The target is a DUF2019 domain-containing protein from Eubacteriales.

Target sequence: MSDINAIILEFVDASINNGIAQENGNSNQANKFYRVIQKKIKWLNEHGEICNPIFLKLLHHENDYVRYYTACALLHAKNNDALDTLLALTEKKGLVGFSSKMTIKEYKEGNI

Starting nanobody, numbered sequentially along its chain: QVQLQESGGGLVQSGGSLRLSCAASRNTLIIARMGWYRQAPGNQRELVASIIGDVSTNYVDSVKGRFTISRDIAENTVYLQMNSLNPEDTAVYYCKGMGFSPFSFKDYWGKGTQVTVSS

Predicted structure:
């Protein structure tokens, strides 16, 4: 329980900072935080926690990048809310909306 | 491999206009942020304009109202319309994209196109 809370806090922090780095055009910082995001998702999968309710609640987080990365992590877990979250995010202007549109396109084409 | 190719540079008189184009060679890569940079001799490369998606634009103050960045996502192309050019705009103009390549965010640069504004 305490381990998952720490994992989720770190995932949230990294998702927010990845979003900031992307919007600022800082690919080095974006990659730094992206590696953290992927490491935390890997931990959740390896420990059978990817569908833990604490993680699933992040689909409704106030930060759009947290919502985006949570939805991406859940696409392959057959979670119906993940795709709905990406669809809702496509209405956002700027990077997160664009990324959501492209992610949905690639998912439907079988490329991810 | 993504390649960015600029076109539309050249020589123009002060007060004139040019339209730069930058095409990305690979349309399956997610390139979310694109922009134009310029470098005059002896200066650092500086941002001129950037666009996220096809609507969220940003400009350096010296070009506001004169330059317009736009993007055709379907054609994977970004444009820079440059109006009311003056000799201080003389530089090599570079296209930049920041995109997601498998497992990383990467910067992609074009080779540059020369813009020369005569007085």
């Amino acid at each position: 329980m305490s381990d998952i809370n720490a994992i989720i806090l770190e995932f949230v922090d990294a998702s927010i900072n990845n979003g900031i780095a992307q919007e600022n055009g800082n690919s080095n910082q974006a990659n730094k935080f992206y590696r953290v995001i992927q490491k935390k998702i890997k931990w959740l999968n390896e420990h059978g926690e990817i569908c833990n309710p604490i993680f699933l609640k992040l689909l409704h987080h106030e930060n759009d990048y947290v919502r985006y990365y949570t939805a991406c992590a859940l696409l392959h877990a057959k979670n119906n809310d993940a795709l709905d979250t990406l669809l809702a995010l496509t209405e956002k202007k700027g990077l997160v909306g664009f990324s959501s549109k492209m992610t949905i396109k690639e998912y439907k084409e079988g490329n991810i | 491999q993504v390649q960015l190719q600029e076109s539309g540079g050249g020589l123009v008189q002060s007060g004139g206009s040019l339209r730069l184009s930058c095409a990305a060679s690979r349309n399956t890569l997610i390139i979310a942020r694109m922009g134009w940079y310029r470098q005059a001799p002896g200066n650092q490369r500086e941002l001129v304009a950037s666009i996220i998606g096809d609507v969220s634009t940003n400009y350096v103050d010296s070009v506001k109202g004169r330059f317009t960045i736009s993007r055709d996502i379907a054609e994977n192309t970004v444009y820079l319309q440059m109006n009311s050019l003056n000799p201080e705009d003389t530089a090599v103009y570079y296209c930049k994209g920041m995109g997601f390549s498998p497992f990383s965010f990467k910067d992609y640069w074009g080779k540059g196109t020369q813009v020369t504004v005569s007085s």

All structures and binding outcomes described here are computed predictions, not measurements.

Would you estimate that the nanobody mutations R33→W and D107→Y improve, impair or maintain binding? They likely impair it. Charged residues in CDR1 and CDR3 both become bulky aromatics. Neither this design nor the starting one has a reliable placement on the target, so contacts cannot explain the decline. The starting design remains the running best.

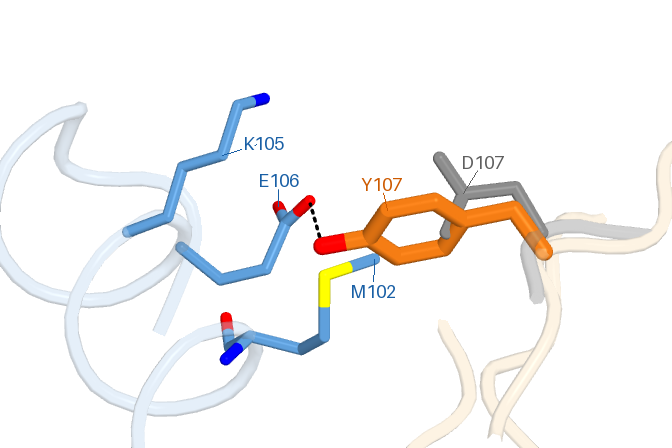
D107→Y with target M102, K105 and E106, the old binder laid onto the new pose, with the old side chain gray, the new one orange and target residues blue. Each close-up shows one of several predicted models, with close polar atoms joined by dashes; the text follows the consensus of the predictions, so the two can differ.

Is complex formation favoured or disfavoured by F105→H with D107→L? It is predicted to be disfavoured. CDR3 trades a phenyl ring for a smaller, polar one, and an acid for a hydrophobic side chain. The binding geometry stays uncertain, and neither mutation can be blamed alone.

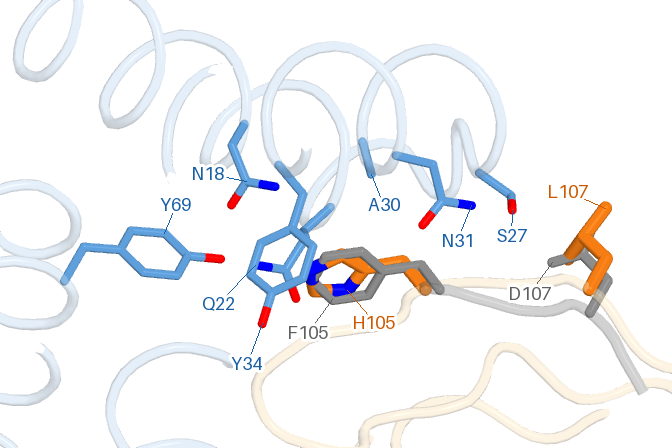
F105→H and D107→L with target Q22, S27, N31 and Y34.

Does I52→G improve binding to the target? No, it is predicted to be roughly neutral. Removing this branched CDR2 side chain leaves the nanobody's placement unresolved, and the running best keeps I52.

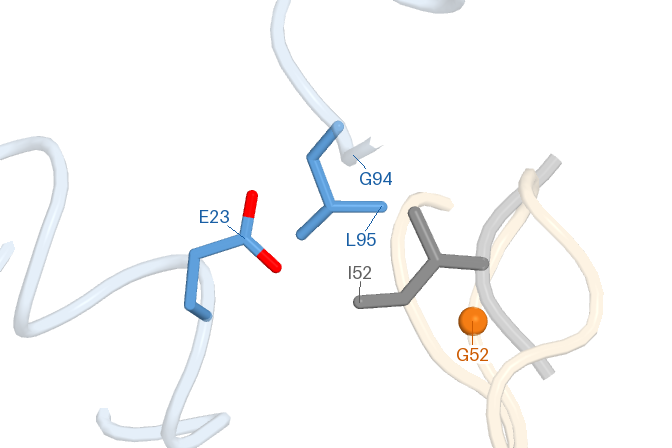
I52→G with target E23, G94 and L95.

What verdict would you give F100→I with S104→Q? Neutral; predicted binding is about flat. CDR3 loses an aromatic ring and gains a longer polar side chain, but no dependable interface emerges and neither mutation is kept.

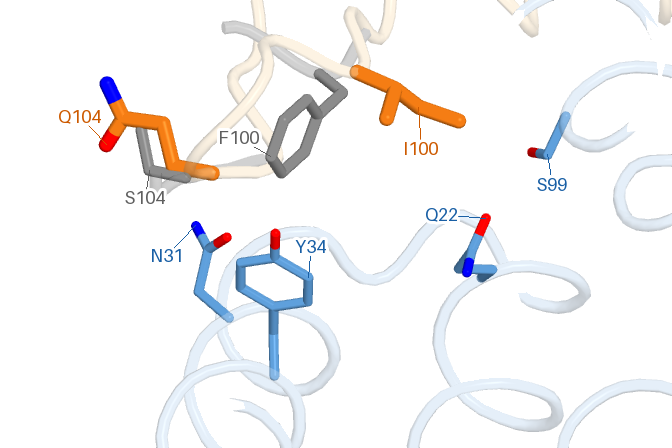
F100→I and S104→Q with target Q22, N31, Y34 and S99.

Is the design with M98→S and F105→D predicted to improve on the running best? No, it is a step backward. Two hydrophobic CDR3 residues become smaller and polar, one of them charged. Losing nonpolar surface may be the cost, though there are no trustworthy contacts to confirm it.

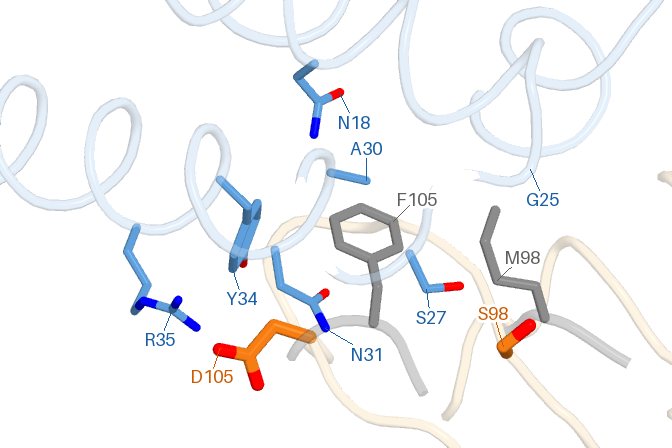
M98→S and F105→D with target G25, S27, N31 and Y34.

What would you expect R33→K with D107→K to do to the strength of binding? Probably weaken it. Binder position 33 keeps its positive charge, while position 107 flips from negative to positive. The reversal is the more drastic chemistry, but this uncertain model cannot separate the two.

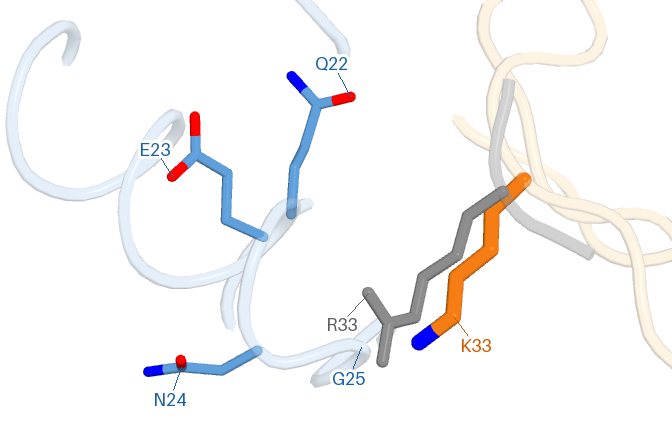
R33→K with target Q22, E23, N24 and G25.

Are A32→F and S56→R likely to improve, impair or maintain binding? They likely maintain it. Here the model does settle on an interface: F32 in CDR1 rests against target Q22, L95 and F98, and R56 in CDR2 forms a salt bridge with target E23. These plausible contacts bring no clear advantage, so the starting design stays the running best.

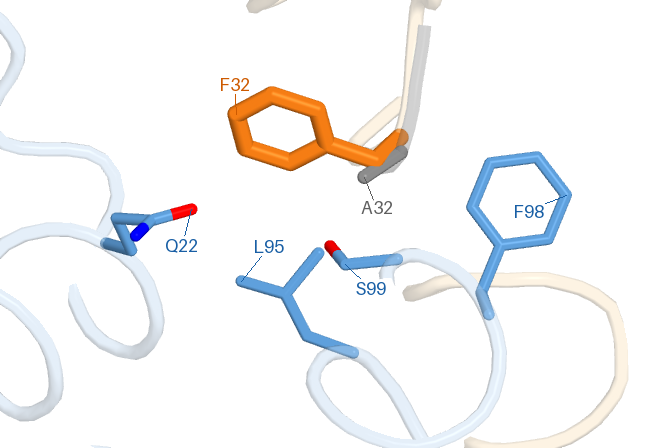
A32→F with target Q22, L95, F98 and S99.

Does F100→L favour or disfavour complex formation? Neither, according to the prediction. Leucine keeps this CDR3 position hydrophobic without a ring. The binding mode is uncertain with either residue, and F100 stays.

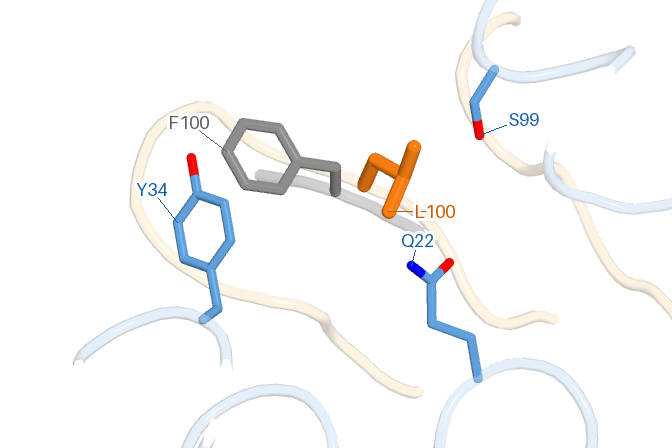
F100→L with target Q22, Y34 and S99.

Does I52→T improve binding? No, the computed effect is roughly neutral. Threonine keeps isoleucine's branching and adds a hydroxyl, but like glycine at this CDR2 position, it yields no reliable placement and is set aside.

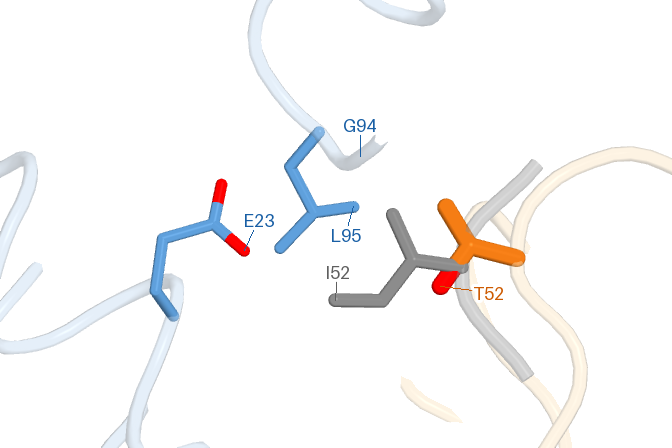
I52→T with target E23, G94 and L95.

What is your verdict on F105→W? Favourable; predicted binding goes up. Where the phenylalanine design has no settled orientation, W105 in CDR3 nestles against the target's helical residues Q22, S27, A30, N31 and Y34. It hydrogen-bonds to target Q22, and its backbone bonds to target N31. The indole probably suits this partly polar patch by combining a broad face with a hydrogen-bond donor. This design becomes the running best.

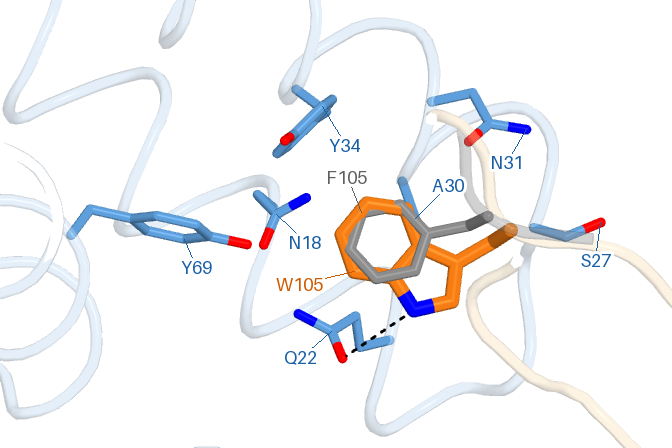
F105→W with target Q22, S27, A30, N31 and Y34.

Is adding I30→F, I52→Y and S56→I predicted to improve on the running best? No, it is a large step backward. Beforehand, I30 in CDR1 lies against target F98 and M102, while in CDR2, I52 meets target G94 and L95 and S56 grazes that same glycine. With all three enlarged, the defined pose is lost. Crowding is a possible cause, but no single mutation is isolated.

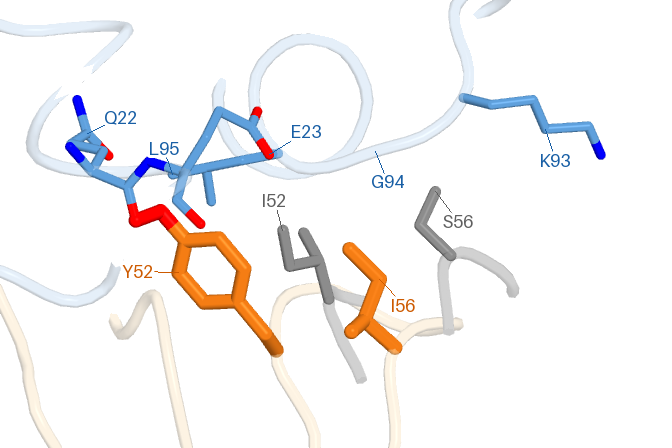
I52→Y and S56→I with target E23, K93, G94 and L95.

What, if anything, would you expect W105→Y to do to binding strength? Probably weaken it greatly. The model no longer places the nanobody reliably once tryptophan's contacts around target Q22 and N31 are disturbed. Tyrosine is also aromatic and can donate a hydrogen bond, so the indole's particular size and geometry seem to matter. That fits the poorer predictions for designs with phenylalanine, histidine or aspartate here.

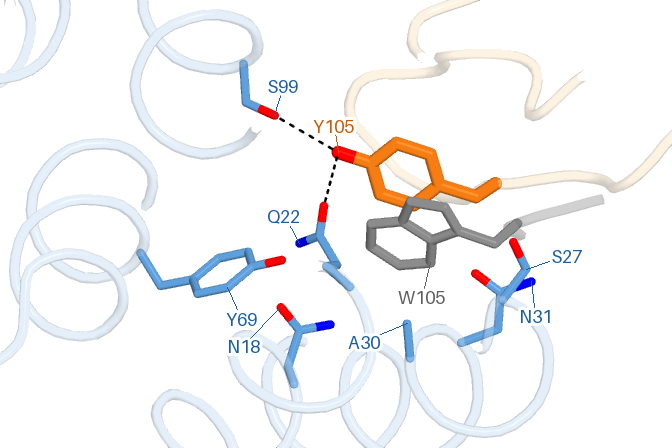
W105→Y with target Q22, S27, A30 and N31.

Would you estimate that I30→V, R33→K and D107→S improve, impair or maintain binding? They likely impair it severely. In the running best, I30 contacts target F98 and M102, R33 leans on target G25, and D107 hydrogen-bonds to target S27. Although two of the mutations are conservative, the three together leave no dependable interface.

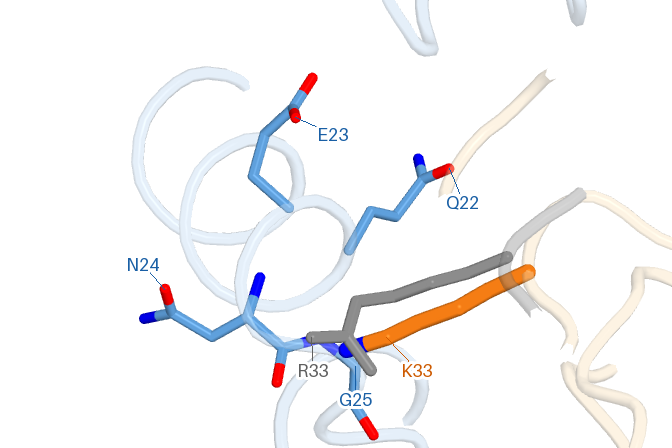
R33→K with target Q22, E23, N24 and G25.

Is complex formation favoured or disfavoured by G53→S, F100→L and S104→D? It is strongly disfavoured in the prediction. Before the change, G53 in CDR2 skims target F98, F100 sits against target Y34, and S104 brushes target N31. Afterward the placement is uncertain. F100→L is neutral in the starting design, but that need not hold alongside W105, so any of the three could contribute.

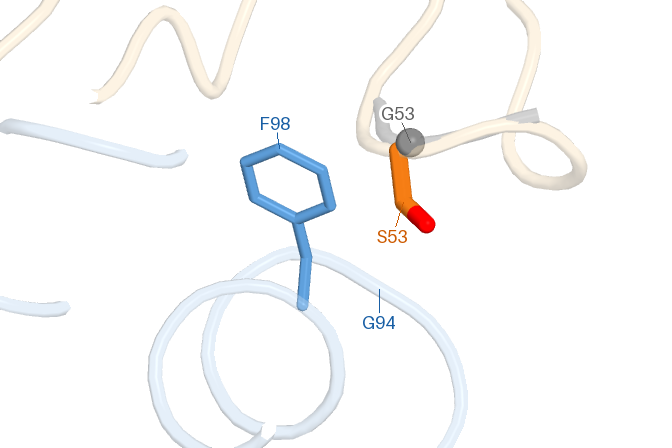
G53→S with target G94 and F98.

Is the design with I30→N, P102→L and F103→G predicted to improve on the running best? Yes, by a wide margin. The contacts do not explain why. N30 gives up isoleucine's packing against target F98 and M102, keeping only a slight touch on the methionine. In CDR3, position 102 has no consistent target contact with either residue, and position 103 only grazes target Y34 before and after. Removing a proline and adding a glycine might let the loop adopt a better shape. All three mutations are carried forward.

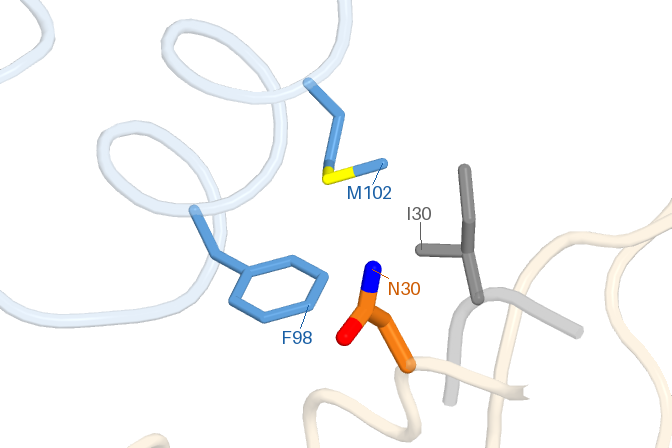
I30→N with target F98 and M102.

What would you expect G53→D with F100→R to do to binding strength? Probably strengthen it. Whereas F100 rests on target Y34, R100 lies along target F98, S99 and M102, hydrogen-bonds to target Y68, S99 and T103, and forms a salt bridge with target E106. Arginine's long stem and charged tip appear well matched to this mix of nonpolar, hydroxyl and acidic groups. D53 lightly touches target F98 and K101, where glycine makes no lasting contact.

Other binder residues shift too. R33 trades its packing against target G25 for a hydrogen bond to the backbone of target Q22, M98 leaves target Q22 and S27, and both M98 and W105 reach target L95. The contacts point toward arginine, but neither mutation is tested alone, and both join the running best.

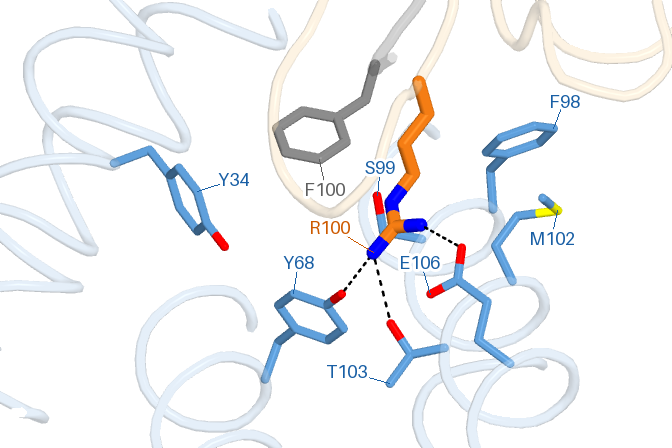
F100→R with target Y34, Y68, F98, S99, M102, T103 and E106.

Is S104→L likely to improve, impair or maintain binding? It likely impairs it. Leucine turns this CDR3 serine's glancing contacts with target N31 and Y34 into fuller packing. However, binder R100 loses its hydrogen bond to target Y68 and its packing against target F98 and S99. The local gain seems to disturb a more valuable interaction, and S104 stays.

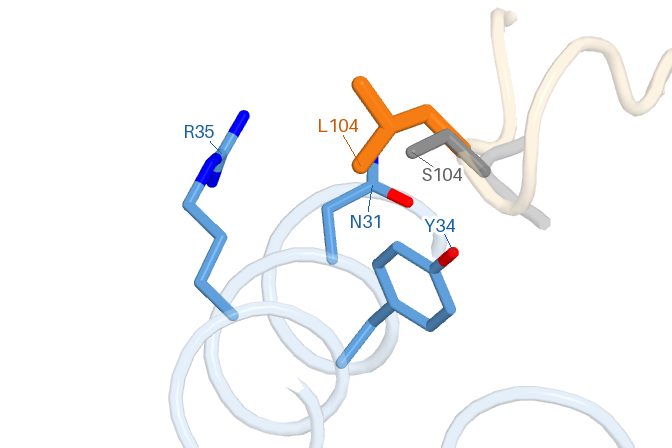
S104→L with target N31, Y34 and R35.

Does D107→H favour or disfavour complex formation? It is predicted to disfavour it strongly. D107 in CDR3 hydrogen-bonds to target S27, and with histidine the whole binding mode becomes uncertain. A compact, negatively charged acceptor may be what this spot needs, consistent with the declines in the combined designs carrying tyrosine, leucine, lysine or serine here.

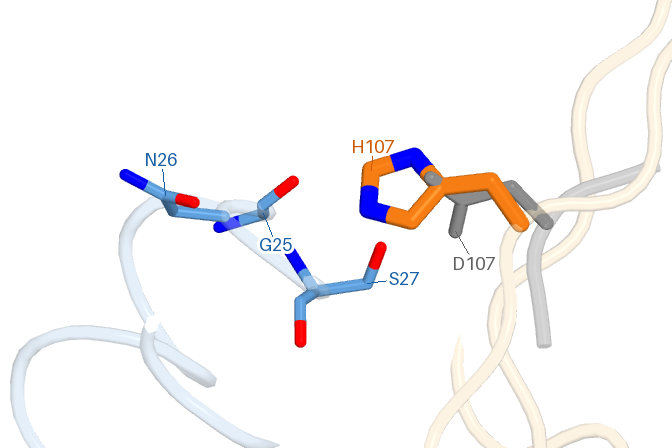
D107→H with target G25, N26 and S27.

What verdict would you give L29→S, A32→G and G99→F? Neutral; predicted binding is about flat. In CDR1, L29 brushes target F98, and serine adds only a faint touch on target M102. G32 reduces alanine's packing against target F98 to light contact with that residue and target L95. Position 99 in CDR3 makes no stable contact either way. Binder W105 gains packing against target F98 while R100 loses its hydrogen bond to target S99, so gains and losses may cancel. These mutations are not kept.

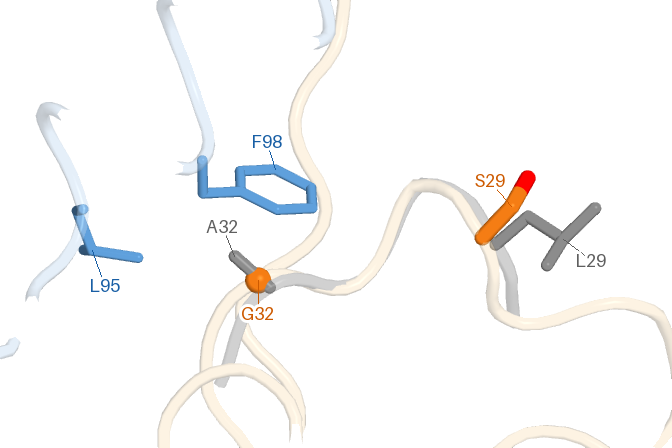
L29→S and A32→G with target L95 and F98.

The best design overall carries I30→N, G53→D, F100→R, P102→L, F103→G and F105→W. It has a confidently modelled interface and is predicted to bind far better than the starting nanobody.

Final sequence: QVQLQESGGGLVQSGGSLRLSCAASRNTLNIARMGWYRQAPGNQRELVASIIDDVSTNYVDSVKGRFTISRDIAENTVYLQMNSLNPEDTAVYYCKGMGRSLGSWKDYWGKGTQVTVSS

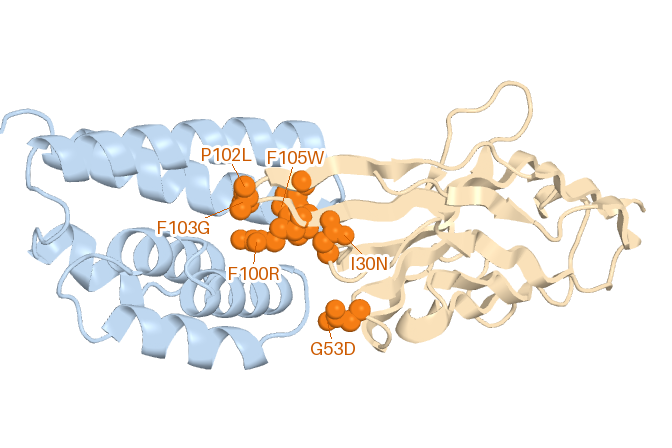
The whole final complex, with the target pale blue, the binder pale orange and side chains that differ from the start as orange spheres.

Against this target, the predictions favour an interface carried mainly by three CDR3 residues. Tryptophan at 105 supplies a broad ring against target Q22, S27 and L95, with hydrogen bonds to target Q22 and, through its backbone, N31. Arginine at 100 supplies a long, positive side chain that reaches target E106 and the hydroxyl-bearing Y68, S99 and T103. Aspartate at 107 supplies a small acceptor for target S27.

Around them, binder A32, I52 and M98 provide modest nonpolar side chains for the target patch formed by G94, L95 and F98. Binder R33 donates hydrogen bonds to the target backbone at Q22 and E23, and binder K96 does so at target G25. The predictions also favour binder N30, L102 and G103 as a set, despite their scant contact.

They disfavour tyrosine in place of W105, replacing D107, enlarging binder positions 30, 52 and 56 together, and adding packing at 104 at the expense of R100's contacts.